Target: Ribonuclease P protein component from an Actinomycetes bacterium.

Target sequence: MPTSSLAPGRVRPVLRLRRSADIRAVLRRGRRRSGARVQVFVADGPEQASDQGVRVAFVAGRRVGGAVARNRAKRLMREAWRSLDVAEGSLDLVVMALPRAADGDMSVVRGDLVGCLSALDMKARSSAAFEFPA

Starting minibinder: SDDEIDDLLKSIFYEVRSEHPGWSNEDMEDEVHRRFKERNPGIESDEILEAFSGAATSRFYEAALAQ

Backbone model:
């Protein structure tokens, strides 16, 4: 085992969608799918930023509750996303919390996220590094 | 309320369109976002983004911009 941290080859850095205008474009023009605790919006990424994979933003507004609930919802969505290996081309994704996003745990949020991605014709697999070895 | 946020977004959109009828949809949308933040300084960015994602607001913008 490495002497510092686990370094699995299947867990990829999360590419973030950061500019407000880019996030708004996904929200306005993207295809959308809602689960029980999250919504997913997806649009094609820009040609100039299409060097590998999916950029993602996590949004938790007032429907979720106060600051503590919103921060928990965003953490759960990030952890759920990080636990998945999504092999897609250049796409921009927004994961938005629904009112009950903070009530569940990462497993429930991940299930919703996978369901939404599947309905949007995106392939998502559990990261091999996230699953525990026997 | 959600209705109040939707009404304010629609009101700001009409202001921007009236003042800048030749702007692209992107430019109008950017200015709507800017004015919304200006007028609601206590609202976090995620709350504004959530409002933009609302089905009524999205349909309004699509219909208004298609005309």
């Amino acid at each position: 085992m490495p002497t510092s941290s686990l370094a699995p080859g299947r867990v990829r850095p999360v590419l973030r969608l950061r500019r407000s205008a880019d996030i708004r474009a996904v929200l306005r023009r993207g295809r959308r799918r809602s689960g029980a605790r999250v919504q997913v919006f997806v649009a094609d990424g820009p040609e100039q930023a299409s060097d590998q994979g999916v950029r993602v933003a996590f949004v938790a507004g007032r429907r979720v509750g106060g600051a503590v609930a919103r921060n928990r919802a965003k953490r759960l969505m990030r952890e759920a996303w990080r636990s998945l290996d999504v092999a897609e081309g250049s796409l921009d994704l927004v994961v938005m919390a629904l009112p009950r996003a903070a009530d569940g745990d990462m497993s429930v949020v991940r299930g919703d996220l996978v369901g939404c991605l599947s309905a949007l014709d995106m392939k998502a697999r559990s990261s091999a590094a996230f699953e525990f070895p026997a | 309320s959600d209705d109040e946020i939707d009404d304010l977004l629609k009101s700001i959109f009409y202001e921007v369109r009236s003042e800048h009828p030749g702007w692209s949809n992107e430019d109008m949308e950017d200015e709507v976002h800017r004015r919304f933040k200006e007028r609601n300084p206590g609202i976090e960015s995620d709350e504004i983004l959530e409002a933009f994602s609302g089905a009524a607001t999205s349909r309004f913008y699509e219909a208004a911009l298609a005309q």

All structures and binding changes here are computed predictions, not measurements.

## Design 1: E47A

If I had to sum up the prediction for E47A in a word, it'd be neutral. Alanine rests against target R62 just as glutamate does. Binder I5 loses contact with that arginine, while binder E44 gains a salt bridge to it. The glutamate at 47 looks dispensable, and the starting sequence remains the current lead.

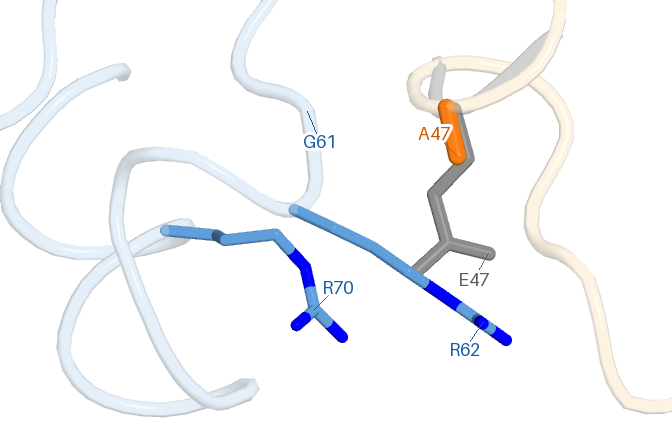
E47A near target G61, R62 and R70, with the old side chain gray, the new one orange and target residues blue. The close-ups each come from a single predicted structure, whose polar contacts are dashed; the text counts only contacts that most of the models share.

## Design 2: D46F, L49F, F52A, Y61M

Here's my read on these four swaps: probably a loss in predicted affinity. In the current lead, D46 lies against target V59 and A60, hydrogen-bonds to the A60 backbone and pairs with target K74. Binder L49 touches target I23 and V59, while binder F52 and Y61 meet target R24 and R28, respectively. The variant can't be placed reliably, so its contacts are unknown and I can't blame any one swap.

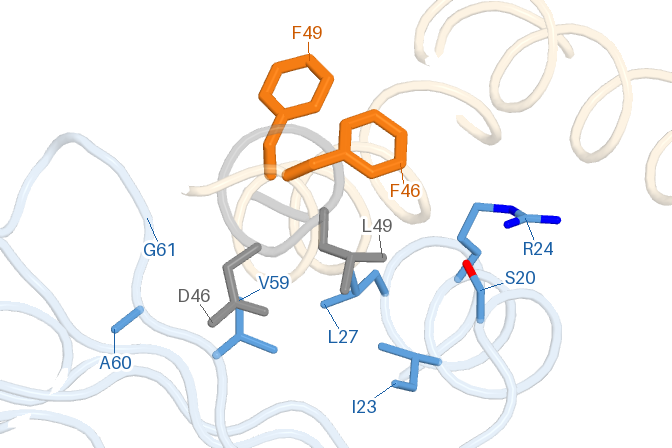
D46F and L49F overlaid on the earlier pose, near target I23, V59 and A60.

## Design 3: S1E, H33Q, D46L

Model output for this trio: severely impaired binding. Binder S1 only grazes target R62, but binder H33 hydrogen-bonds to target S20 and R24. The new contacts are uncertain, though leucine cannot reproduce the hydrogen bond or salt bridge of D46, which may explain part of the drop.

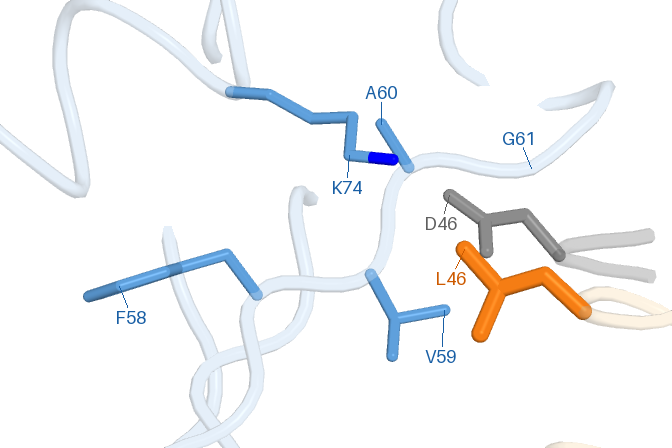
D46L overlaid on the earlier pose, near target V59, A60 and K74.

## Design 4: H33Y, D46L, Y61Q

In a word, the prediction for this combination is worse. It again removes the carboxylate facing target K74, and replaces the rings lying against target R24 and R28. No dependable binding geometry emerges. D46L is a recurring suspect, but it isn't tested alone.

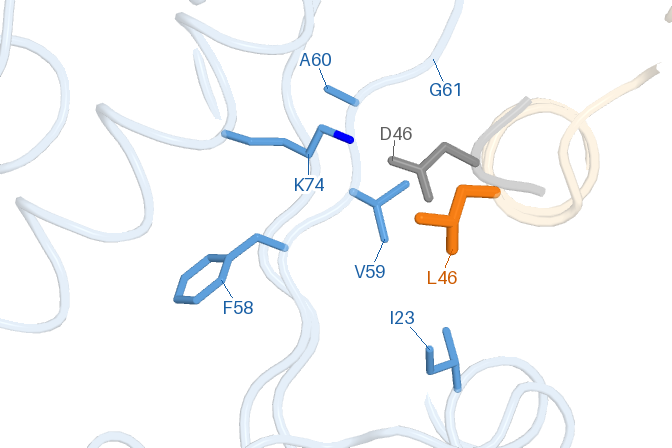
D46L beside target V59, A60 and K74.

## Design 5: D46Q, L49E, E50R

I read these three swaps as a large loss in predicted affinity. Binder E50 normally hydrogen-bonds to the backbone of target R62 and R63 and forms a salt bridge with the latter. Arginine there plausibly brings repulsion, while L49E puts charge against a hydrophobic patch and D46Q neutralizes another acid. With no trustworthy placement, that is only inference. The starting sequence is still the current lead.

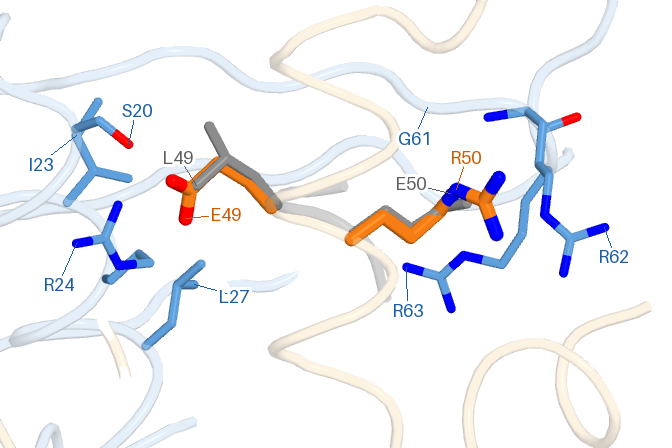
E50R and L49E overlaid on the earlier pose, near target I23, R62 and R63.

## Design 6: G54N

For G54N, the model gives improved binding. Neither residue at this helix 3 position holds a lasting target contact. Elsewhere, binder F52 gains packing against target L27 and R28, binder H33 loses its hydrogen bond to target R24, and binder Y61 leaves target R28. Replacing a flexible glycine may steady the helix, but the contacts don't settle the cause. G54N is carried forward.

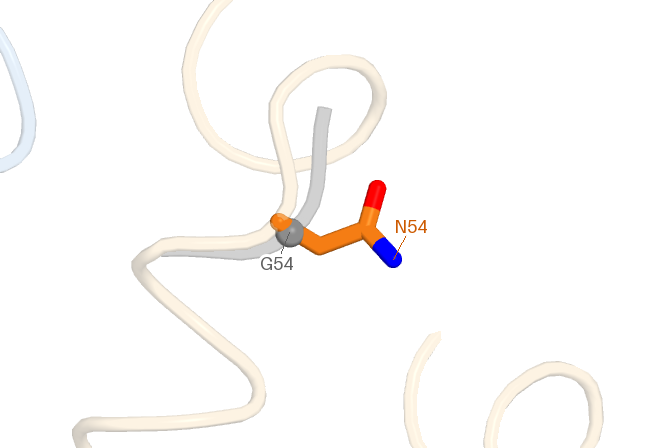
G54N, with no target residue close enough to draw.

## Design 7: E44R

My one-word summary of the prediction for E44R is better. This loop glutamate only brushes target R70 in the current lead, whereas arginine packs against it despite their like charges. Binder H33 and Y61 recover the contacts they just lost, while some packing on target L27 and M96 disappears. These mixed changes don't clearly explain the gain. E44R joins the current lead.

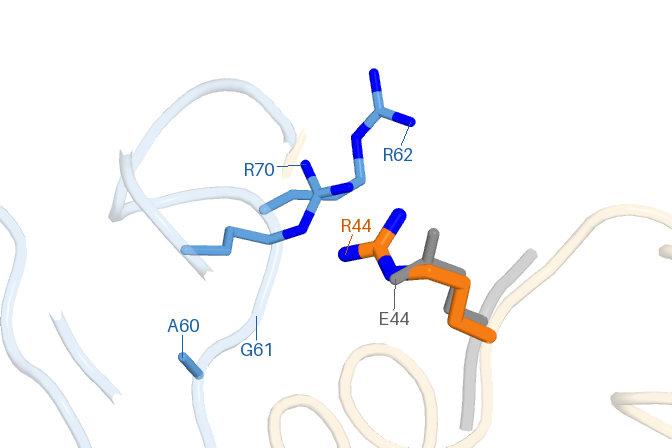
E44R near target R62 and R70.

## Design 8: H33E

My read on H33E: probably a gain in modelled affinity. Histidine on helix 2 touches and hydrogen-bonds to target R24. Glutamate makes a salt bridge there instead and hydrogen-bonds to target S20, while binder E29 also pairs with that arginine. An acidic helix face seems to suit this basic patch, and H33E stays.

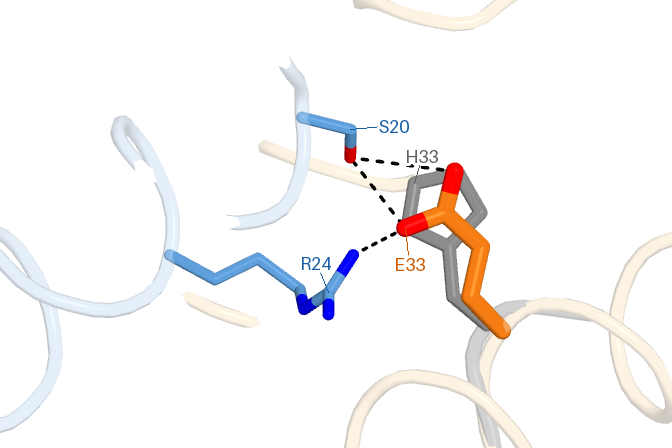
H33E beside target S20 and R24.

## Design 9: E29L, R44G, F52Y

The computed result for this set is impaired binding. Leucine at 29 still touches target R24 but gives up salt bridges to target R24 and R28. Glycine at 44 makes no stable contact, and tyrosine at 52 meets target R24 as phenylalanine does. Binder E26 takes over both bridges, yet binder N25 and Y61 let go of target R28. Losing E29 may matter, but it isn't isolated. None of these swaps is kept.

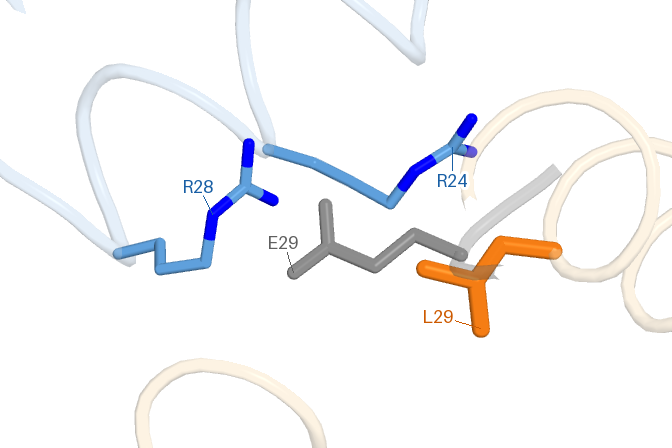
E29L beside target R24 and R28.

## Design 10: S53A

One word for the predicted effect of S53A: neutral. Serine sits against target L27 and F41, and alanine against target L27 and M96. These neighbors are hydrophobic, which may be why the hydroxyl isn't missed. The current lead stands.

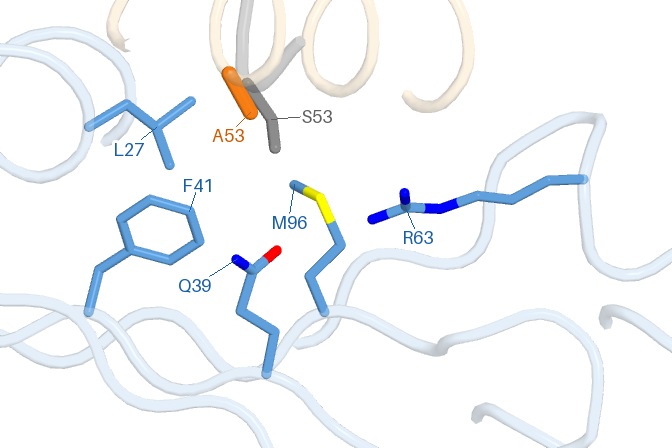
S53A among target L27, F41 and M96.

## Design 11: L65M

My take on L65M: probably no real difference in predicted affinity. Leucine on helix 4 leans on target R28, while methionine hardly reaches it. That contact appears to contribute little, and leucine stays.

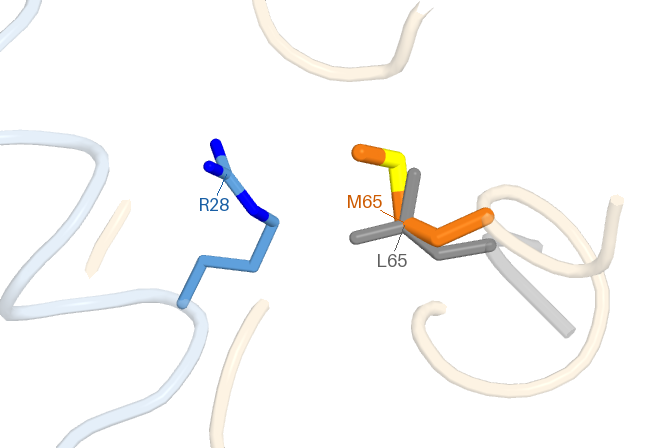
L65M near target R28.

## Design 12: N25P, S53A, A63E, A64V

Model output for these four: improved binding. Proline at 25 preserves asparagine's contact with target R28, and alanine at 53 keeps target L27 but drops target F41. Binder positions 63 and 64 have no consistent target contact before or after. Since S53A is neutral alone, the other swaps or the combination may be responsible, perhaps through helix stability. All four enter the current lead.

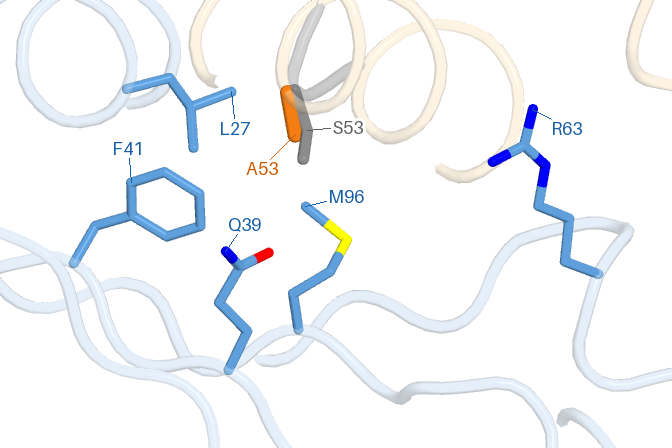
S53A with target L27, Q39, F41 and M96.

## Design 13: D46E, E47K, A56L

Summed up, the prediction for this trio is much worse. Glutamate at 46 keeps the bridge to target K74 but loses the packing on target V59 and A60 and the backbone hydrogen bond. E47K trades a bridge with target R62 for a like charge near target R70, and leucine at 56 reaches target R24. The binder shifts, and its E50 loses both backbone bonds to target R62 and R63. I suspect charge alone isn't enough at 46, though the other swaps cloud that. The set is dropped.

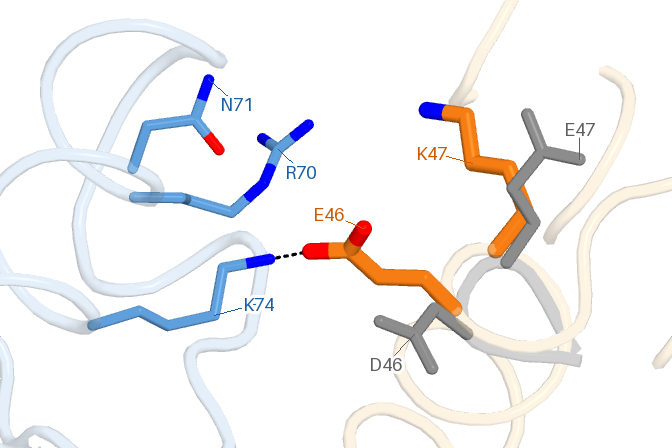
D46E and E47K near target R70, N71 and K74, with the old binder overlaid on the new pose.

## Design 14: T57S

Here's how I read T57S: predicted affinity is probably unchanged. Threonine contacts target R32 and F41, whereas serine, a methyl group smaller, only skims the arginine. That packing seems expendable, and the current lead is unchanged.

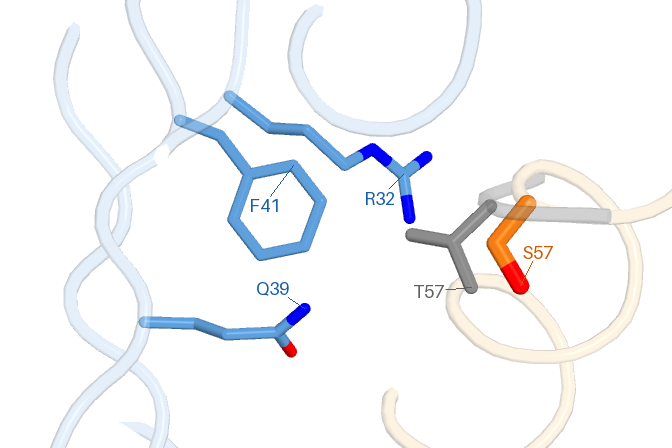
T57S near target R32, Q39 and F41.

## Design 15: R44E

For R44E, the model returns essentially unaltered binding. Restoring glutamate turns a like-charge contact with target R70 into a salt bridge, with no evident benefit. Given the earlier gain from the opposite swap, this position's effect probably depends on the surrounding sequence. Arginine stays.

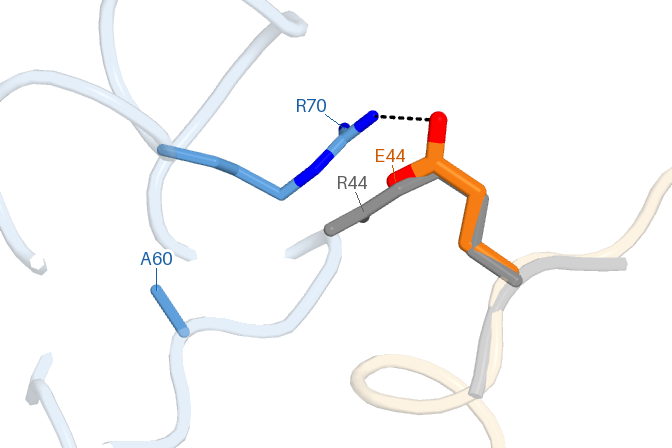
R44E near target A60 and R70.

## Design 16: S45I, T57S, F60W

In a word, these three swaps are predicted to be better. Isoleucine at 45 reaches target S20, where serine has no persistent contact. Serine at 57 again loosens the packing on target R32 and F41, and neither aromatic at 60 steadily engages the target. The backbone of binder A53 also gains a hydrogen bond to target R32. T57S is neutral alone, so the new contacts are plausible contributors, but I can't apportion credit. All three are kept.

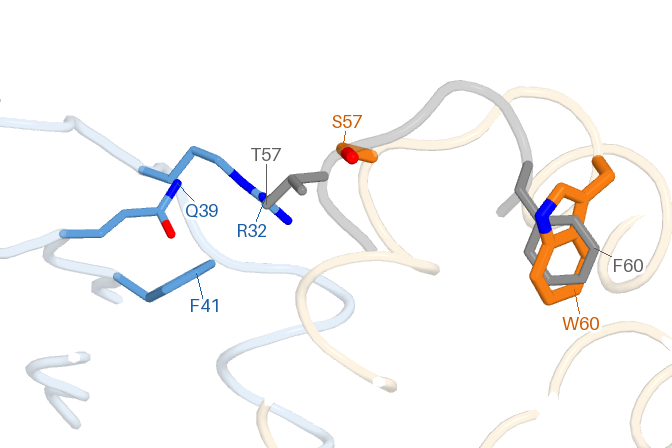
T57S and F60W, shown with target R32, Q39 and F41.

## What the predictions favor

Design 16 is the best overall, with far better predicted binding than the start. It carries N25P, H33E, E44R, S45I, S53A, G54N, T57S, F60W, A63E and A64V.

Final sequence: SDDEIDDLLKSIFYEVRSEHPGWSPEDMEDEVERRFKERNPGIRIDEILEAFANAASSRWYEEVLAQ

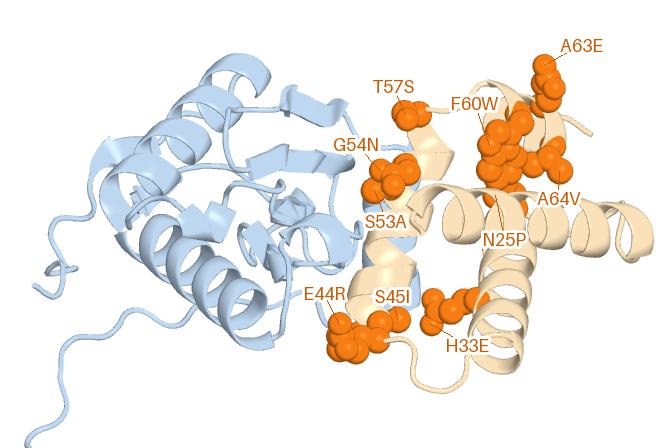
The final complex, with the target pale blue, the binder pale orange and side chains that differ from the start as orange spheres.

The predictions favor well-placed acids around a small hydrophobic patch. On binder helix 2, E29, D30 and E33 pair with target R24, and the first also reaches target R28. On binder helix 3, D46 and E50 hydrogen-bond to the target backbone at A60, R62 and R63, with the aspartate also bridging to target K74.

The nonpolar contacts come from binder L49 against target I23 and V59, and a small residue at binder 53 against target L27, F41 and M96. Binder aromatics F52 and Y61 lie along target R24 and R28. Binder positions 44, 47, 57 and 65 each tolerate at least one alternative.

Above all, I'd avoid replacing binder D46: every design that does so is predicted to bind worse, though always alongside other swaps. On similarly mixed evidence, the predictions disfavor positive charge at binder 47 or 50, an acid at 49, and losing the acid at 29.